The target is a bacterial damage-inducible protein, or possibly one domain of it. The site combines its N-terminal stretch, part of a neighbouring strand and the adjoining helices. The binder is a nanobody (VHH).

Target sequence: MLIPSYTKQFAKDLKKMLKRGKSDEKIKRVIRKLINKERLEARYKNHRLLGNYKNRRECHIEPDWLLIYKIMENEIIFERTGTHSDLFE

Starting nanobody: EVQLVESGGGLVQPGGSLTLSCAASGFNVEDDVMAWYRQAPGKKRELVAAIMLPDLTMYMDSVKGRFTISRDNAKNSVYLQMNSLRAEDTAVYYCARMSHGDYSDISWGQGTLVTVSS

Co-folded model of the target and the binder:
Amino acid sequence: MLIPSYTKQFAKDLKKMLKRGKSDEKIKRVIRKLINKERLEARYKNHRLLGNYKNRRECHIEPDWLLIYKIMENEIIFERTGTHSDLFE
Amino acid sequence: EVQLVESGGGLVQPGGSLTLSCAASGFNVEDDVMAWYRQAPGKKRELVAAIMLPDLTMYMDSVKGRFTISRDNAKNSVYLQMNSLRAEDTAVYYCARMSHGDYSDISWGQGTLVTVSS
Repeated sequence: MLIPSYTKQFAKDLKKMLKRGKSDEKIKRVIRKLINKERLEARYKNHRLLGNYKNRRECHIEPDWLLIYKIMENEIIFERTGTHSDLFE
Repeated sequence: EVQLVESGGGLVQPGGSLTLSCAASGFNVEDDVMAWYRQAPGKKRELVAAIMLPDLTMYMDSVKGRFTISRDNAKNSVYLQMNSLRAEDTAVYYCARMSHGDYSDISWGQGTLVTVSS
């Protein structure tokens, strides 16, 4: 089990998505799998990020609902969540 | 200033139960990942249970089904209900706040001793 934490920006991002009516159960399911080092199904499109997000990974909770996180040694840090537009524009 | 104050430790027989409490100040427990760690003599401190978001809980394998982490946001407190205690659960238990940043900083309480013995 990885040691979990999240940034202040992640907490703000999550509140925003929940206010938009997104399901907290969907993101909790993904977070639980990541903390437990479980393999994500292909539909989550888990991959490494490049450039300004070096050493980060991205997965899709929904086609346009992203989760950005960082894994180090024995830790996982949830950094951002939102639509592609929220995170990259 | 962040403070975490644990209570509820003690001596208990195998099969018994204890409830640990952690009173927090300087932040809201609902905003961060909160956890219980334990450290037995001569061993590394290990993550026992964590709670994040309103109700996402995680447990180490050896305590699943026996321990329950919870929080009371109104009292700004975190709890660990420990049931079916075993000798191997003997340790100092620490309340922890996993703060945010580029790297996790962990705020620790002073610890509370749990001894499971006949």

All structures and effects on binding here are computed, with nothing measured in a laboratory. Numbering is sequential along each chain and follows no antibody scheme. Each trial edits the best nanobody so far, called the parent sequence, and is compared with it.

What happens with P to L at position 54, where the CDR2 proline makes no lasting contact with the target? Predicted affinity is higher, and this variant becomes the parent sequence. The leucine rests against target helix residues L14, D24 and K28, and its backbone hydrogen bonds to K28. Binder H100 also gains target Y6, while some contacts lapse, including the salt bridge from binder D55 to target K28. Burying a longer nonpolar side chain probably outweighs those losses.

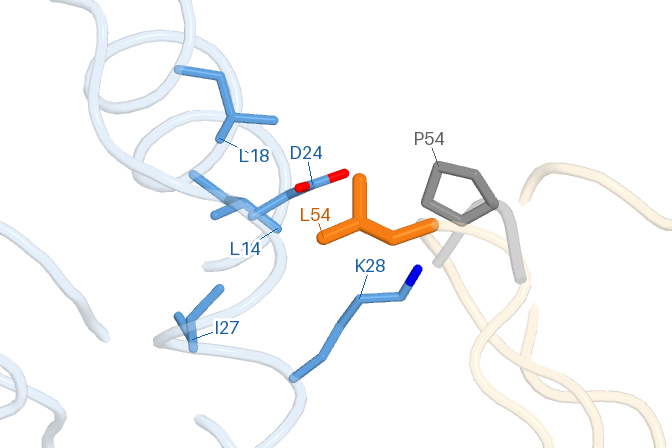
P to L at position 54, with the old side chain in gray, the new one in orange and target L14, L18, D24, I27 and K28 in blue. In every panel, a dashed line is a polar contact in that particular model; a bond that most other predictions lack is treated as absent in the text.

In CDR3, Y103 leans on the target's E75. How does Y to R at position 103 fare beside this acidic residue? Predicted affinity is about the same, so the tyrosine stays. Arginine keeps the contact and adds a salt bridge with E75. The cost of drawing both charges out of water may cancel their attraction.

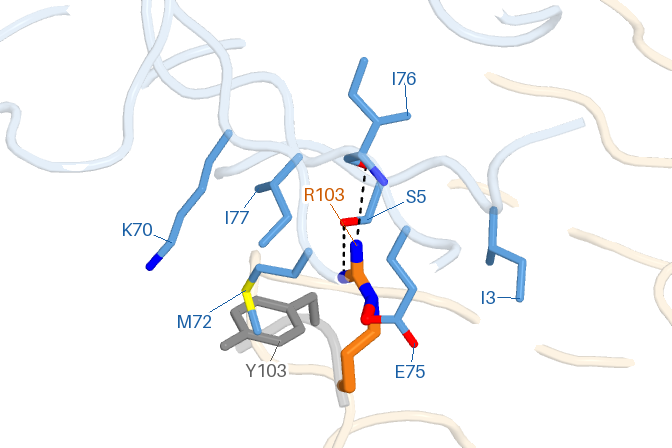
Y to R at position 103, shown with target I3, S5, M72, E75 and I77.

What follows from M to G at position 52, where the CDR2 methionine lies against the target's aromatic Y6 and F78? Predicted affinity is far lower, and the edit is dropped. Glycine only grazes Y6, and binder L54 loses both its contact with target D24 and its hydrogen bond to target K28. Removing the side chain probably leaves a hollow and loosens the surrounding loop.

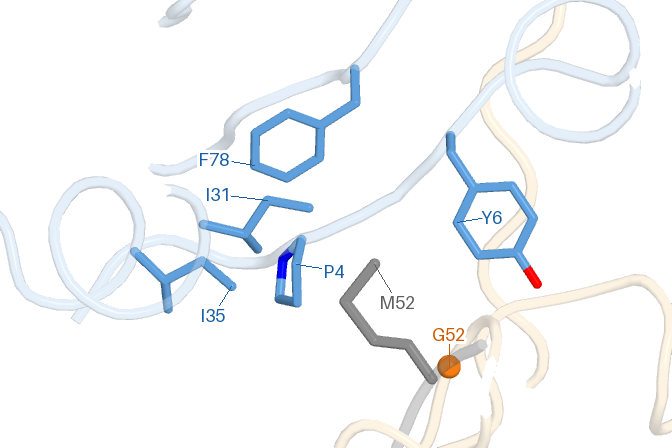
M to G at position 52, among target P4, Y6, I31, I35 and F78.

Binder L54 sits against target L14, D24 and K28, while G101 in CDR3 just brushes target Y6 and T7. What if L to N at position 54 comes with G to A at position 101? The pair gives much lower predicted affinity, and neither edit is kept. Asparagine retains the backbone hydrogen bond to K28 but none of leucine's packing. Alanine makes only faint contacts, and binder L53 gains target A11. A polar side chain on a largely nonpolar patch is a plausible cause, though this trial cannot separate the two edits.

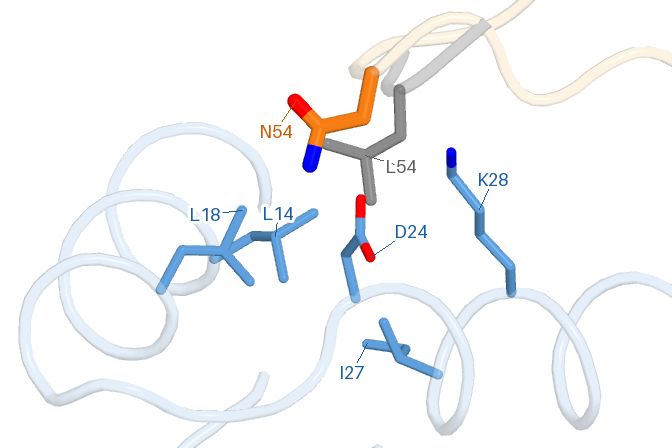
L to N at position 54, facing target L14, L18, D24, I27 and K28.

How about G to N at position 101 alone, replacing the same glycine at the edge of target Y6 and T7? Predicted affinity hardly moves, and the parent sequence stands. Asparagine finds no stable partner, although binder H100 picks up target T7. The added amide seems to have little to work with here.

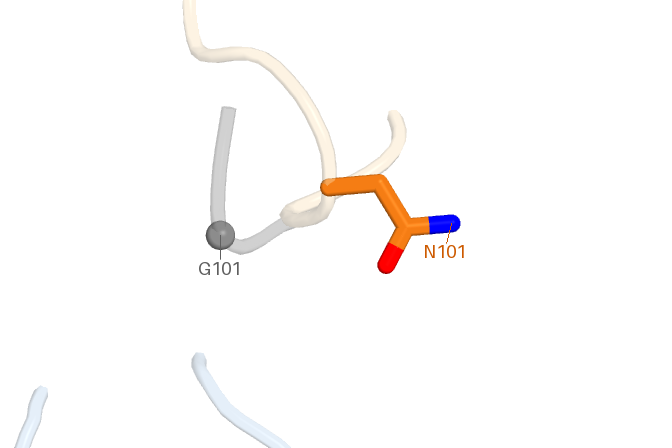
G to N at position 101, with the old binder laid onto the new pose and no target residue near enough to draw.

Does S to T at position 99 matter, given that this CDR3 serine lightly touches target S5? There is no real change in predicted affinity, so serine remains. Threonine has no steady contact of its own. Elsewhere, binder D32 gains a backbone hydrogen bond to target Y6, and binder L53 and M58 reach target A11 and M1 respectively, but binder H100 lets go of target Y6 and K8. These shifts may simply balance.

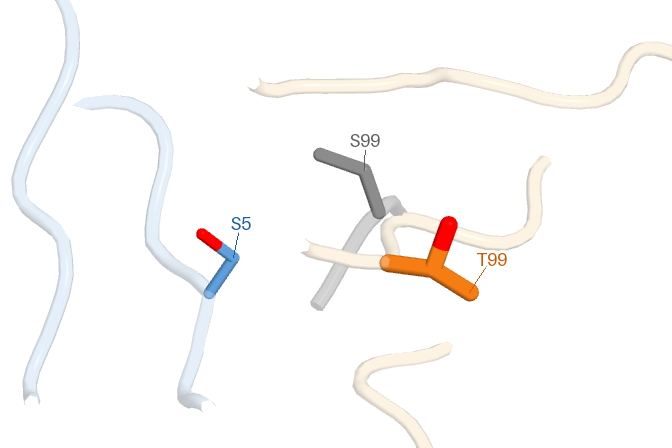
S to T at position 99, beside target S5.

What does Y to P at position 103 do, exchanging the aromatic ring on target E75 for a small, rigid one? The result is higher predicted affinity, and proline joins the parent sequence. It nestles among target I3, S5, M72, E75 and I77. Nearby, binder H100 hydrogen bonds to the backbone of target Y6, and the backbone of binder G101 bonds to target S5 and to the Y6 backbone. Proline restricts the main chain as neither tyrosine nor arginine does, so it may hold CDR3 in a shape that pairs with the target's strand.

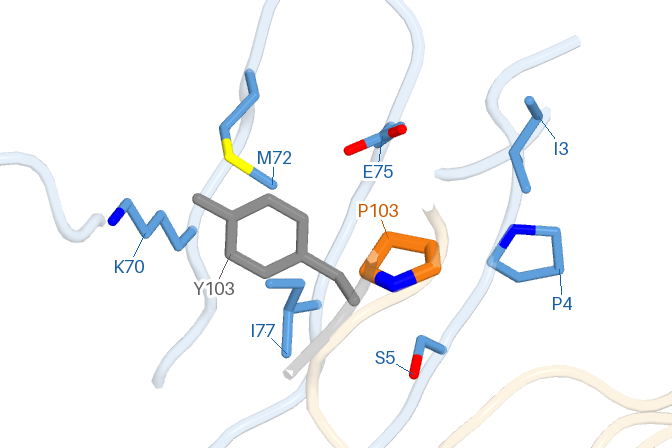
Y to P at position 103, with target I3, P4, S5, M72, E75 and I77.

In CDR2, L53 contacts target Y6, F10 and L14, and L54 contacts target L14, D24 and K28. What comes of L to V at position 53 together with L to P at position 54? Predicted affinity is far lower, and both leucines stay. Valine packs against Y6 alone, with a backbone hydrogen bond to it, while proline keeps only L14 and loses the bond to K28. Binder S99 and H100 also lose hydrogen bonds to the target's strand. Both new side chains probably reach too little of the helices. Proline has already ranked below leucine at 54, but valine's share is unknown.

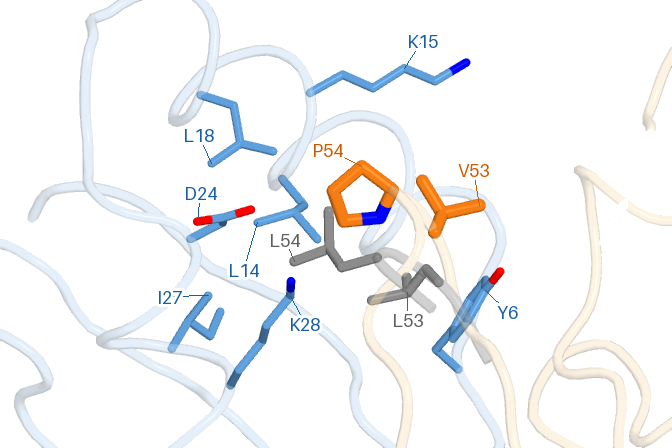
L to V at position 53 and L to P at position 54, with target Y6, L14, L18, D24 and K28.

In CDR1, E30 only skims target Y6. Does E to V at position 30, trading a charge for a nonpolar branch, make a difference? Predicted affinity stays level, and the edit is left behind. Valine skims Y6 just as lightly, suggesting that this position is too peripheral for the swap to count.

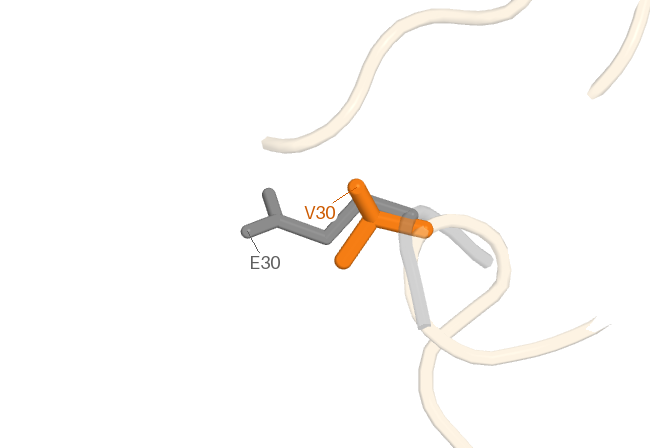
E to V at position 30, with no target residue close enough to be drawn.

And D to N at position 102, where the CDR3 aspartate has a glancing contact with target S5? The variant roughly matches the parent sequence in predicted affinity and does not replace it. Asparagine has a similar shape and makes the same faint contact, so the negative charge appears to matter little.

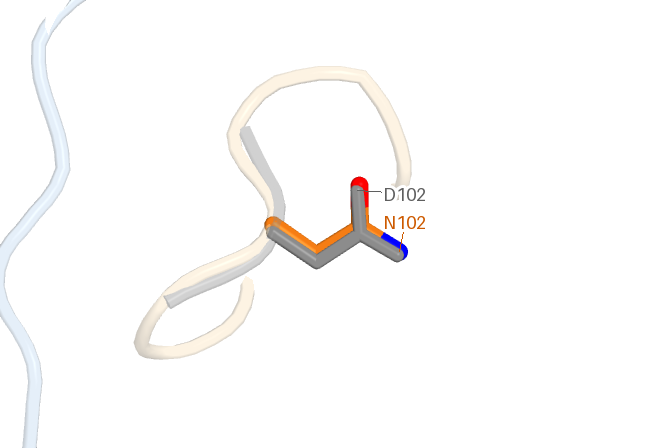
D to N at position 102, with no target residue within drawing range.

M58 in CDR2 rests on target I35, and M98 in CDR3 on target I3. How does the nanobody respond to M to V at position 58 plus M to I at position 98? Its predicted affinity is higher, and both edits are carried forward. Valine meets target M1 and R32 as well as I35. Isoleucine only brushes target I3, P4 and S5, and binder V33 loses target P4. Branched side chains have less flexibility to give up on binding than methionine, which may help. The added packing is at 58, but neither edit is tested alone.

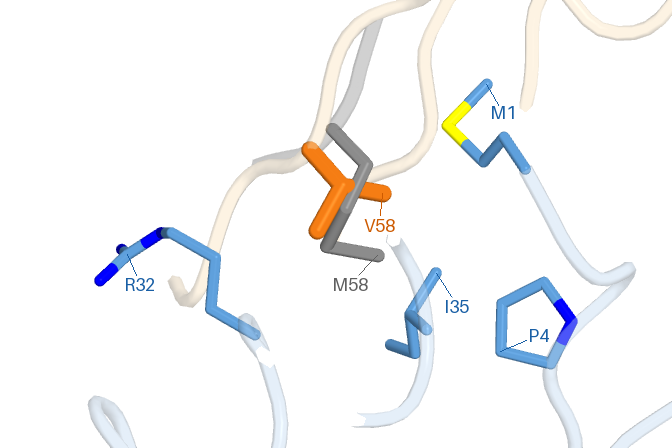
M to V at position 58, surrounded by target M1, P4, R32 and I35.

A50 in CDR2 scarcely reaches target P4, while the backbone of binder G101 now bonds to target S5 and Y6. What is the effect of A to L at position 50 with G to A at position 101? Predicted affinity is essentially unchanged, and neither is adopted. Leucine presses on P4, and alanine keeps the backbone bonds while adding target T7. Other packing grows, but binder L47 loses target I3. The contacts do not explain the flat outcome. Alanine's apparent tolerance does hint that N54 drove the earlier paired loss, though the parent sequence has since changed.

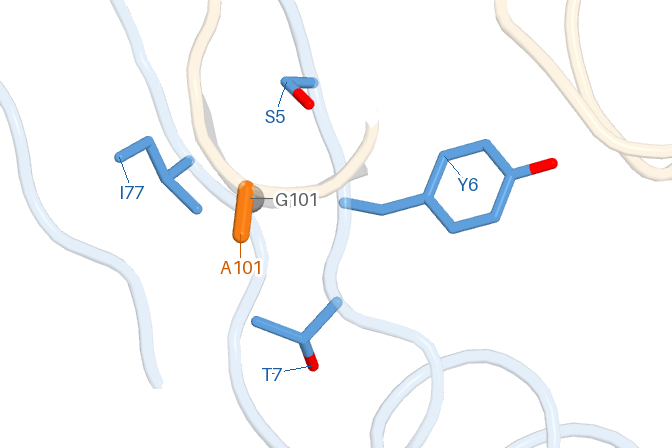
G to A at position 101, alongside target S5, Y6, T7 and I77.

What about A to S at position 50, on the fringe of target P4, combined with L to I at position 53, where leucine now touches target Y6, F10, A11 and L14? Predicted affinity holds steady, so the parent sequence is retained. Serine stays on the fringe, isoleucine keeps every partner except F10, and binder L56 gains target R32. A nonpolar side chain of leucine's size seems to cover enough of this patch.

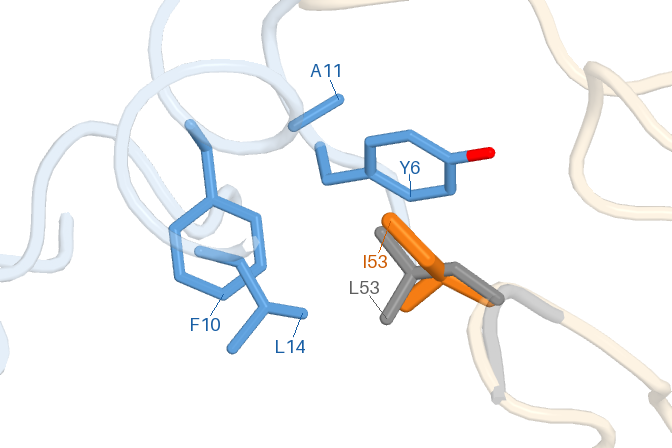
L to I at position 53, with target Y6, F10, A11 and L14.

D31 in CDR1 hydrogen bonds through its backbone to target Y6. What happens when D to G at position 31 removes its side chain? Little changes in predicted affinity, and aspartate is kept. Glycine makes the same bond, which needs only main-chain atoms, and that probably explains why the side chain is dispensable.

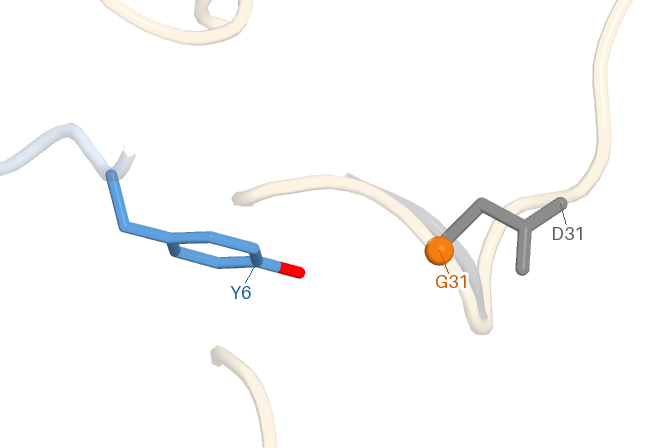
D to G at position 31, next to target Y6.

Where does S to N at position 104 lead, starting from a CDR3 serine in slight contact with target E75? It leaves predicted affinity about where it was and is not taken up. Asparagine remains at the margin of E75. Binder D102 gains a backbone hydrogen bond to target S5 while binder P103 loses target I3, perhaps an even trade.

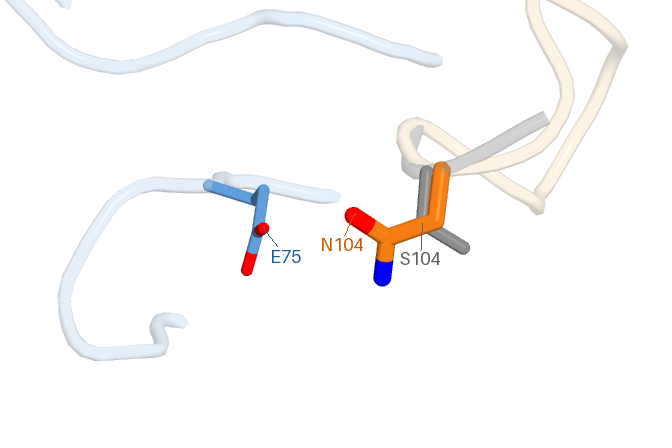
S to N at position 104, near target E75.

Y59 in CDR2 grazes target M1 and N36. What does Y to F at position 59 do by removing its hydroxyl? Predicted affinity is much the same, and tyrosine stays. Phenylalanine grazes the same pair, so the hydroxyl seems to contribute little.

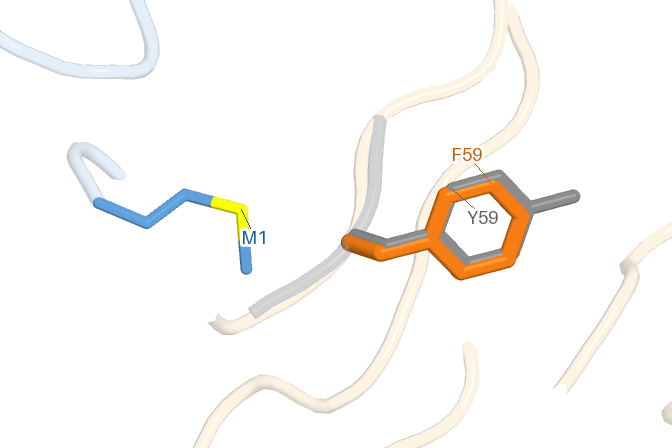
Y to F at position 59, shown with target M1.

The best design overall carries P to L at position 54, M to V at position 58, M to I at position 98 and Y to P at position 103. Its predicted affinity is far higher than that of the starting nanobody, and its interface is modelled with confidence.

Final nanobody: EVQLVESGGGLVQPGGSLTLSCAASGFNVEDDVMAWYRQAPGKKRELVAAIMLLDLTVYMDSVKGRFTISRDNAKNSVYLQMNSLRAEDTAVYYCARISHGDPSDISWGQGTLVTVSS

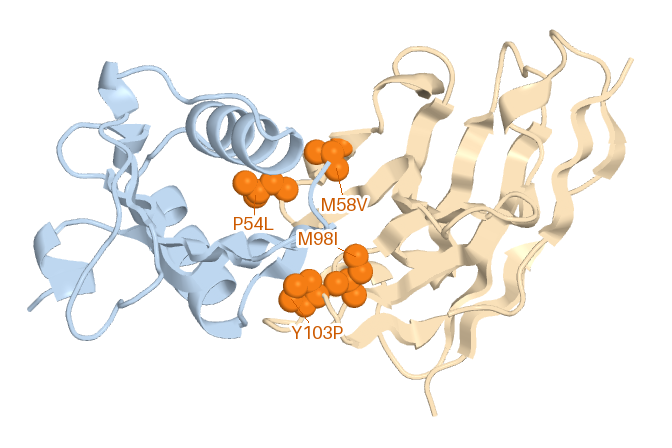
The whole final complex, with the target in pale blue, the binder in pale orange and side chains that differ from the start as orange spheres.

Against this target, the predictions favor a nonpolar CDR2. That means methionine at 52 against target P4 and Y6, leucine or perhaps isoleucine at 53 against target Y6, A11 and L14, and leucine at 54 reaching target L14, L18, D24 and K28. Binder L56 and V58 extend this surface along the target helix from K28 to I35, with V58 favored in the company of binder I98. Framework L47 covers target M1 and I3.

Along the target's strand, the predictions favor hydrogen bonds to S5 and Y6 from binder positions 31 and 99 to 101, mostly through the backbone, with proline at 103 seated against target I3, S5, E75 and I77. The edits tried at binder positions 30, 31, 59, 102 and 104 bring no predicted gain, and neither does a salt bridge from 103. What they suggest avoiding is any thinning of the CDR2 core: glycine at 52, proline at 54 and, on the evidence of paired edits, a polar residue at 54 or a shorter one at 53.